Side-chain replacements in a minibinder against a SlyX family protein

The target was a SlyX family protein from Planctomycetia.

Target sequence: MDAENLKKTSAVRREDRDPERGTELSASVLDLEKRMRTLEERIAFFEHGTDALNSAEFEMEKRLFRLEQENRRLLEEVRRLREILRDPFNPQLEKPPHY

Starting binder sequence: DRRLDALRAFVRPAERFLYSDPSPPGAVDRLLAYLRRNPDASPRDRRRAIRAFRRANRRFRAFARDFRRFVRRRR

Computed backbone of the complex, before any changes:
């Protein structure tokens, strides 16, 4: 009967809080579940974006990096050859445009 | 209540990871913005940016695996 005595005085106040507390706990769980779904959607979106980036733009950018590197090496080699061969047999006669 | 506490203990760190600055998703966005603004970036700078992206992406994929494991084990 202890609960009945507590109920008579504080139960009126506590009972009002109990339904509100139960509702608040349910709302908190629903909020967290929604946030988990939002997190899962963001994870999937980012995975999709990074996969597309890897297979399209990053691979192309990596190829551009490598090509630019090789172009610089070729230009350096041409410059070096010009310095060695400042001779009357102009090397230009032997460098037609690429086929 | 235990369920609520477990959800809070998982969701808050997950949000912190995804929204940190720089977050792994944020690092990808920053890399994309850098590359678009710097089309003539040196090969060294581009390679450095790609390595940073790969590092962030590895962290993100590990996190995504752990997140999905938690979701499946929730009982």

No experiment stands behind these structures or binding outcomes; all are predictions.

The first template, meaning the best design so far, was the starting binder. For its L31V mutant, predicted binding was about the same. Neither leucine nor valine made steady target contact from this spot in binder helix 2. The template was kept.

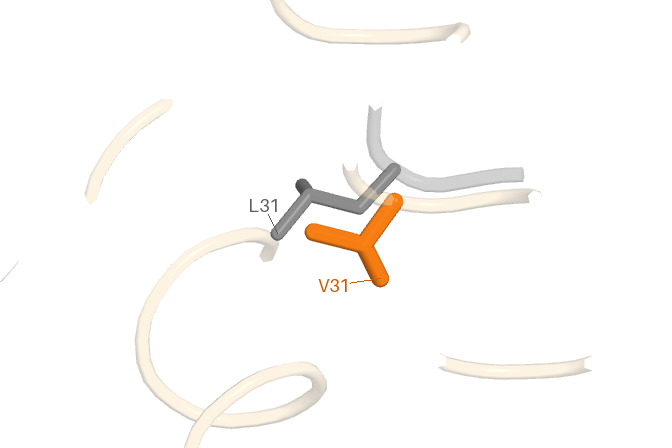
L31V, with no target residue near enough to draw; close-ups show old side chains in gray, new ones in orange and target residues in blue. Each close-up shows one of several predicted models, with close polar atoms joined by dashes; some don't hold up in repeat predictions, and the text doesn't count them.

R12M left the binder no more or less sticky in the model. Arginine and methionine in helix 1 both only grazed target R35. Elsewhere, binder R74 lost its salt bridge to target E33 without evident cost.

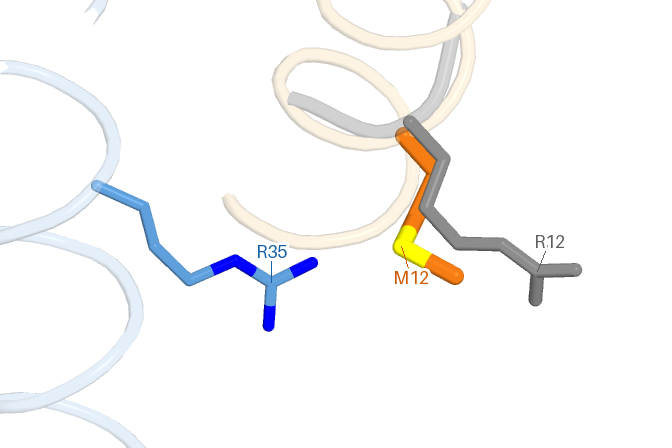
R12M beside target R35.

Per the model, binding after R12F moved neither up nor down. The ring brushed target L32 as well as R35, apparently too lightly to matter. Neither replacement at position 12 was carried forward.

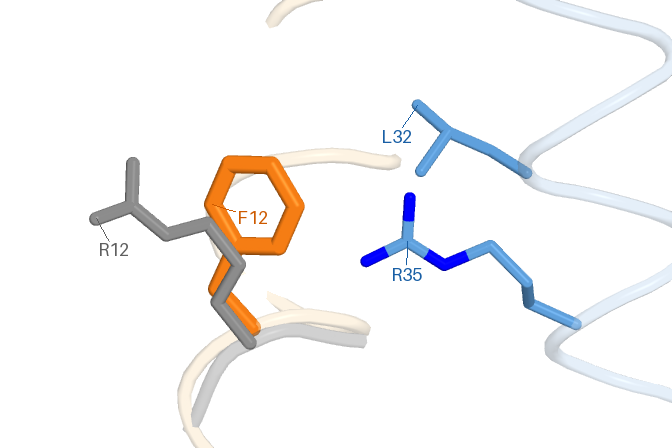
R12F beside target L32 and R35.

With R12S, S42G, P43I and F60S together, predicted binding deteriorated sharply, and no reliable pose emerged. Of the replaced residues, only F60 in helix 3 had been well engaged, against target I43, F46 and E47. Trading that ring for a small polar serine was the likeliest cause, though it was not tested alone.

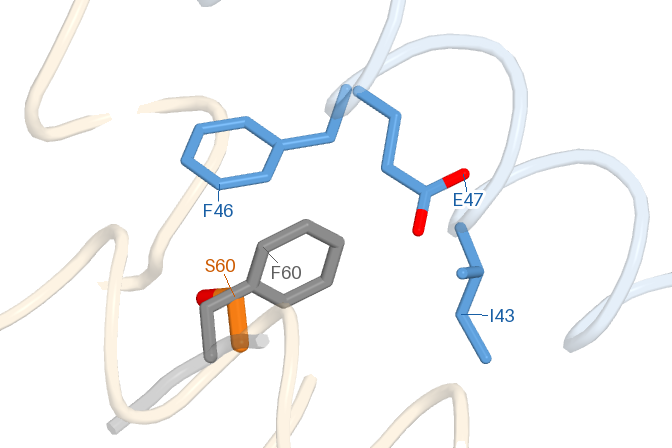
F60S with target I43, F46 and E47.

For this binder, V11Y hindered predicted binding. Valine in helix 1 had fitted against target L32, R35 and M36, whereas the tyrosine mutant could not be placed with confidence. The space probably suited a compact side chain better than a ring.

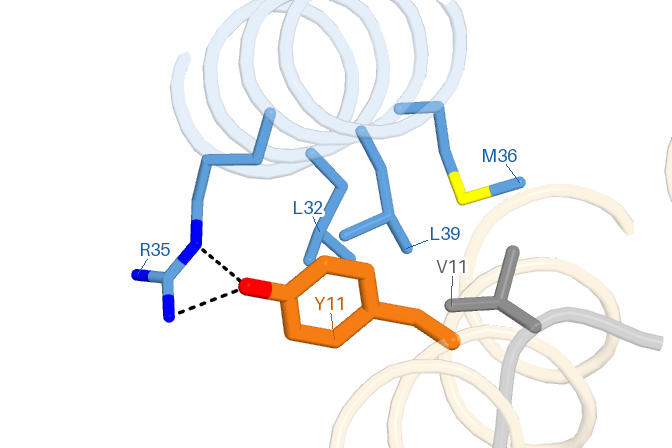
V11Y with target L32, R35, M36 and L39.

The mutant carrying R54Q and R74F preserved predicted binding and was not adopted. In helix 3, glutamine grazed target N54 where arginine had made no steady contact. F74 gave up the salt bridge to target E33 and found no new partner, again suggesting that this bridge was dispensable.

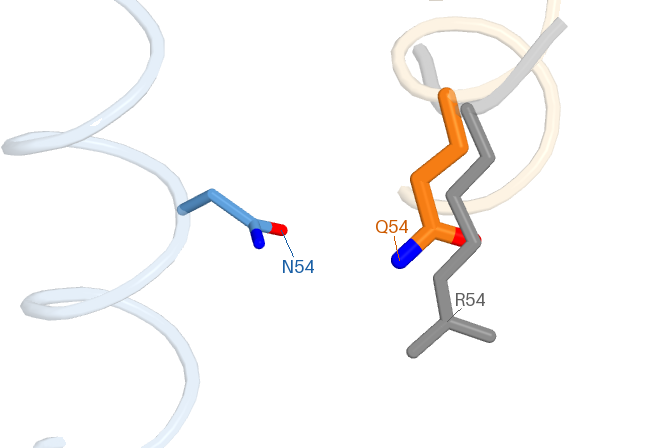
R54Q beside target N54.

For the L4M, V11F, R36E and R54K mutant, predicted binding was far worse, with no dependable pose. Binder L4 had rested on target S28 and V29, while R36 and R54 had lacked steady contacts. Another ring at position 11 fitted the idea of crowding against target L32, R35 and M36, but the other replacements may have contributed.

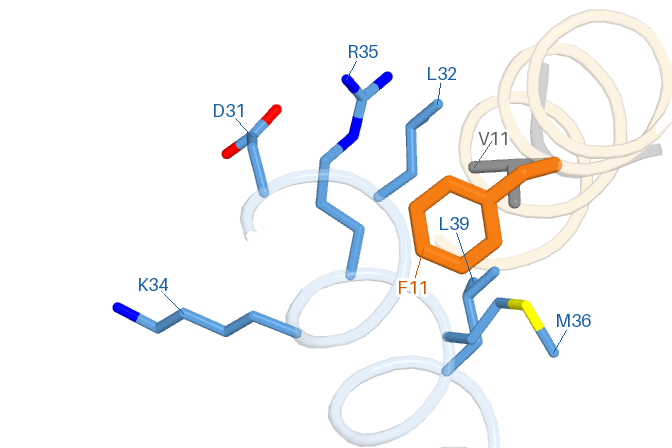
V11F among target L32, R35, M36 and L39.

A14V with E15K made the binder much less sticky in the model and left its placement uncertain. In helix 1, A14 had just reached target L39, and E15 had lain against L39 while forming a salt bridge with target R35. Lysine would turn that attraction into repulsion, a plausible cause, though the bulkier valine could also have interfered.

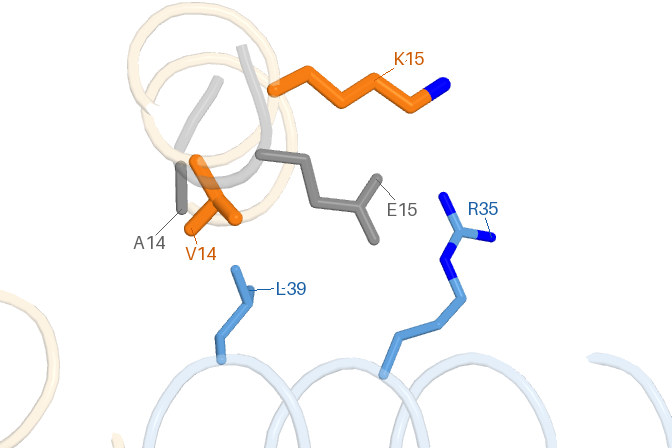
E15K and A14V with target R35 and L39.

Per the model, binding after R46K and F63L moved steeply downward, and no trustworthy pose remained. In helix 3, R46 had made no steady contact, while F63 had leaned on target I43. Leucine may have covered that hydrophobic residue less well, but the old contacts did not readily explain so large a drop.

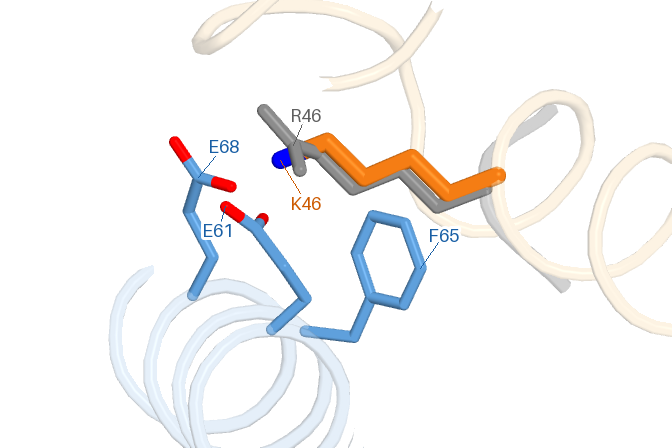
R46K with target E61, F65 and E68.

With I50L and F53Y, predicted binding persisted unchanged, so the template stayed. L50 in helix 3 reached target E57, where isoleucine had had no steady partner. Y53 kept the ring's contact with target L53 and hydrogen-bonded to N54, but no longer rested on T50. Gains and losses may have cancelled.

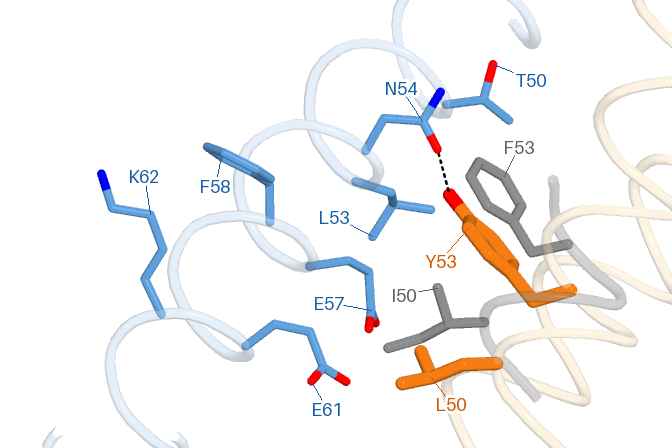
F53Y and I50L with target T50, L53, N54 and E57.

R46N with R61L hindered predicted binding and gave no convincing pose. R61 in helix 3 had lain along target E47, hydrogen-bonded to T50 and formed a salt bridge with D51. Leucine could supply neither polar interaction. That was the more obvious explanation, although both mutants altering binder R46 had now fared poorly.

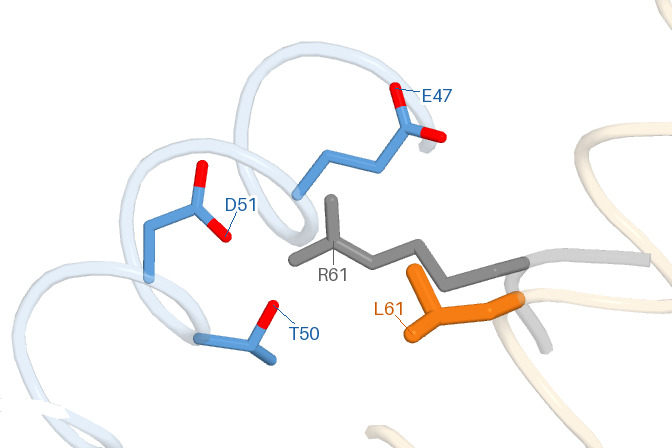
R61L with target E47, T50 and D51.

The mutant combining V28F, P43L, R68F and R74Y showed enhanced predicted binding and became the template. In helix 2, position 28 moved from target T50 to L53, A56 and M60, a nonpolar patch suited to a ring. At the start of helix 3, L43 reached target L67 and E68, where proline had made no steady contact. F68 exchanged a salt bridge with target E47 for packing against E40, I43 and A44. Y74 replaced the salt bridge to target E33 with a hydrogen bond and lay against E33 and M36. Broader packing probably helped, but no single replacement could be credited.

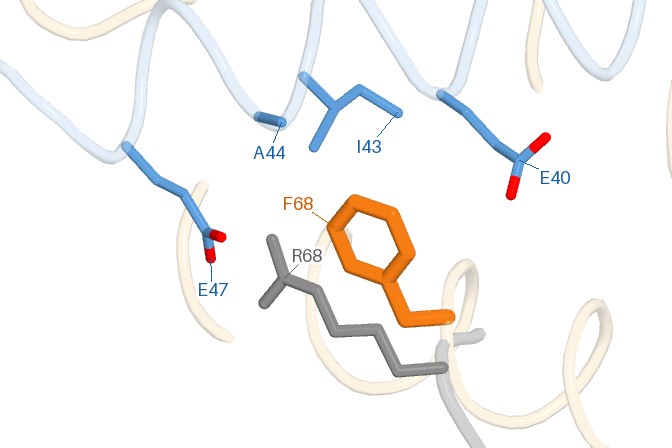
R68F with target E40, I43, A44 and E47.

For the F67N mutant of this new template, predicted binding was worse. The ring in helix 3 had covered target L39, E40 and I43; asparagine touched only I43, and neighboring binder F68 also lost its hold on E40 and I43. This patch appeared to need a large hydrophobic side chain.

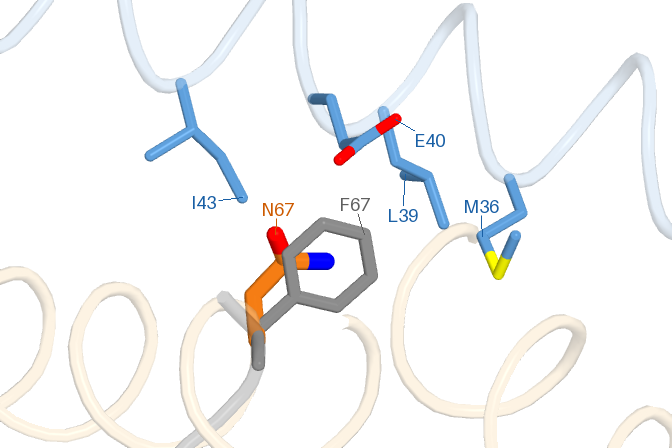
F67N with target M36, L39, E40 and I43.

L32E with F68R left modelled stickiness about the same, and neither was kept. Binder position 32 lost only a glancing contact with target M60. R68 regained the salt bridge to target E47 in place of the ring's packing, suggesting that either chemistry could serve there.

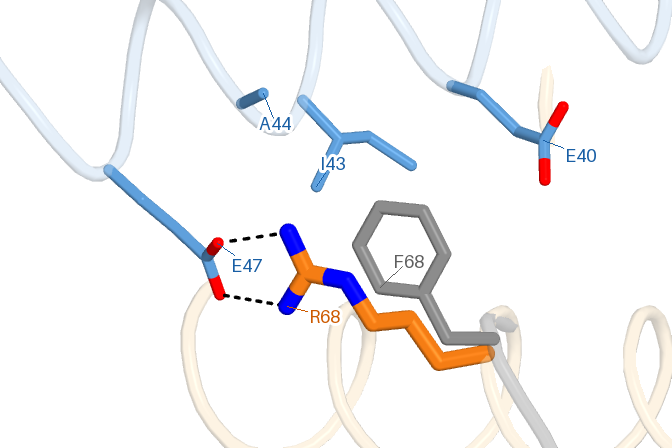
F68R with target E40, I43, A44 and E47.

Per the model, binding after N57K moved upward, and this mutant became the template. Asparagine in helix 3 had hydrogen-bonded to target N54. Lysine instead lay along target T50 and formed a salt bridge with E57, so its length and positive charge seemed to suit this acidic stretch. Binder P24, P25 and L43 also picked up contacts with target T50, G49 and N71, respectively.

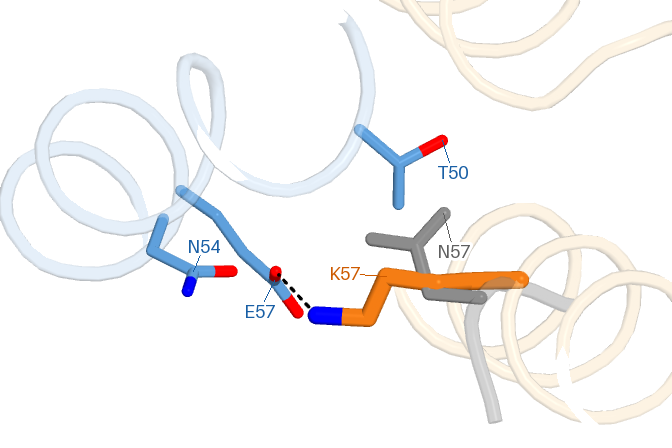
N57K with target T50, N54 and E57.

With L4V and I50L, predicted binding improved, and both entered the template. V4 kept target V29 but let go of S28, while binder L7, V11 and L18 gained packing on target M36, R35 and L39, respectively. Position 50 shifted from target M60 to E61. Helix 1 may have seated better, but the shares could not be separated, and I50L had brought no gain alongside F53Y earlier.

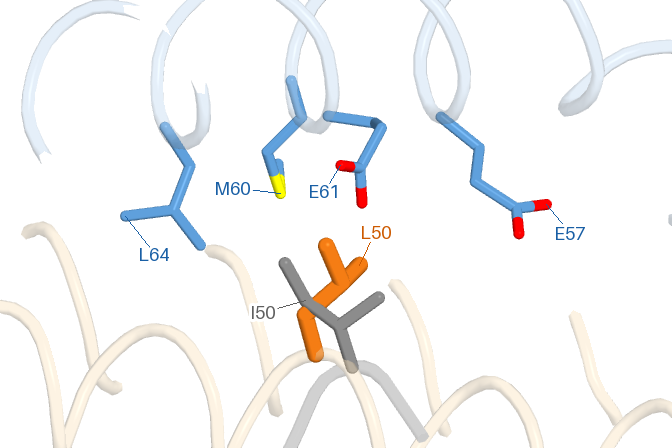
I50L with target E57, M60, E61 and L64.

E15R, L18I, L50F and K57L together greatly hindered predicted binding, and the binder took a different pose. Positions 15 and 57 lost their salt bridges to target R35 and E57. Position 18 left target L39, I43 and F46 for distant R82, L85 and R86, while F50 landed on target T50 and N54, and L57 on E47. Removing the charge pairs plausibly helped dislodge the binder; the new contacts probably reflected that move.

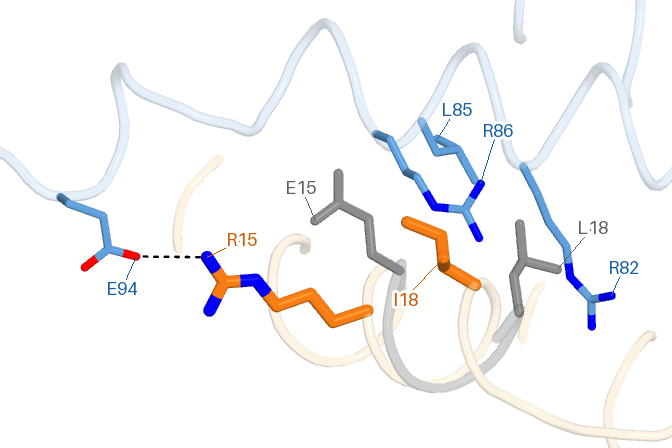
L18I and E15R with target R82, L85, R86 and E94.

The mutant with R47Y, K57E, F63Y and F70W showed greatly diminished predicted binding. Y47 in helix 3 lay against target E61 and L64 but lacked arginine's salt bridges to E61 and E68. Glutamate at binder position 57 lost the bridge to target E57 and barely reached T50. Y63 lost target I43, and W70, like the phenylalanine, only skimmed M36. Losing positive charge opposite an acidic surface was a likely cause, though not an isolated one.

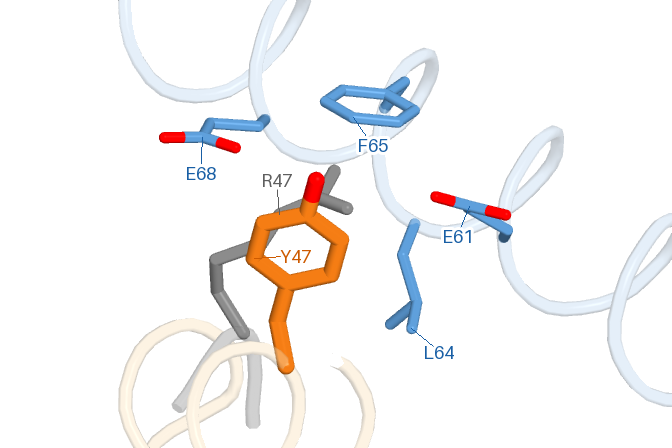
R47Y with target E61, L64, F65 and E68.

The best design overall carried L4V, V28F, P43L, I50L, N57K, R68F and R74Y. It had a confidently modelled interface and was predicted to bind far better than the starting binder.

Final binder sequence: DRRVDALRAFVRPAERFLYSDPSPPGAFDRLLAYLRRNPDASLRDRRRALRAFRRAKRRFRAFARDFFRFVRRYR

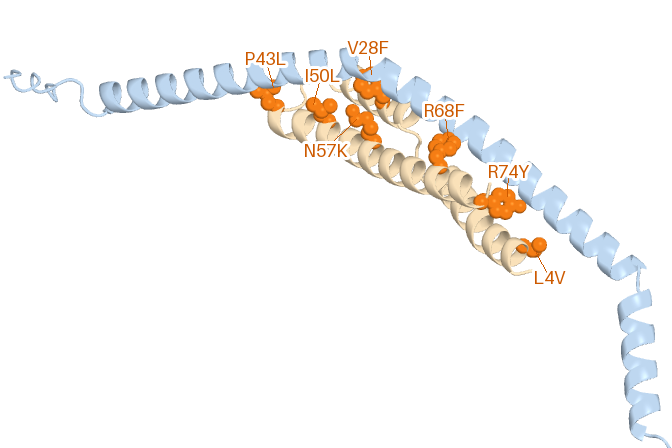
The final complex, with the target in pale blue, the binder in pale orange and side chains that differ from the start as orange spheres.

The predictions favored hydrophobic coverage along the target's helical face. That meant a compact binder V11 at target L32 and R35, and binder L18, F60, F63 and F67 around target L39, I43 and F46. Binder F28 at target L53, A56 and M60, L43 at L67, and Y74 at E33 and M36 extended the coverage, though they were gained only as a group.

They also favored complementary charges: binder E15 opposite target R35, R61 opposite D51, K57 opposite E57, and R47 opposite E61 and E68. Of these, only K57 was tested alone. Positions 12 and 31 tolerated the single replacements tried, and position 68 appeared to accept a ring or arginine. The predictions argued against rings at 11, a small polar residue at 67 and, less certainly because other replacements came along, shrinking F60, altering F63 or R46, or removing or reversing the paired charges.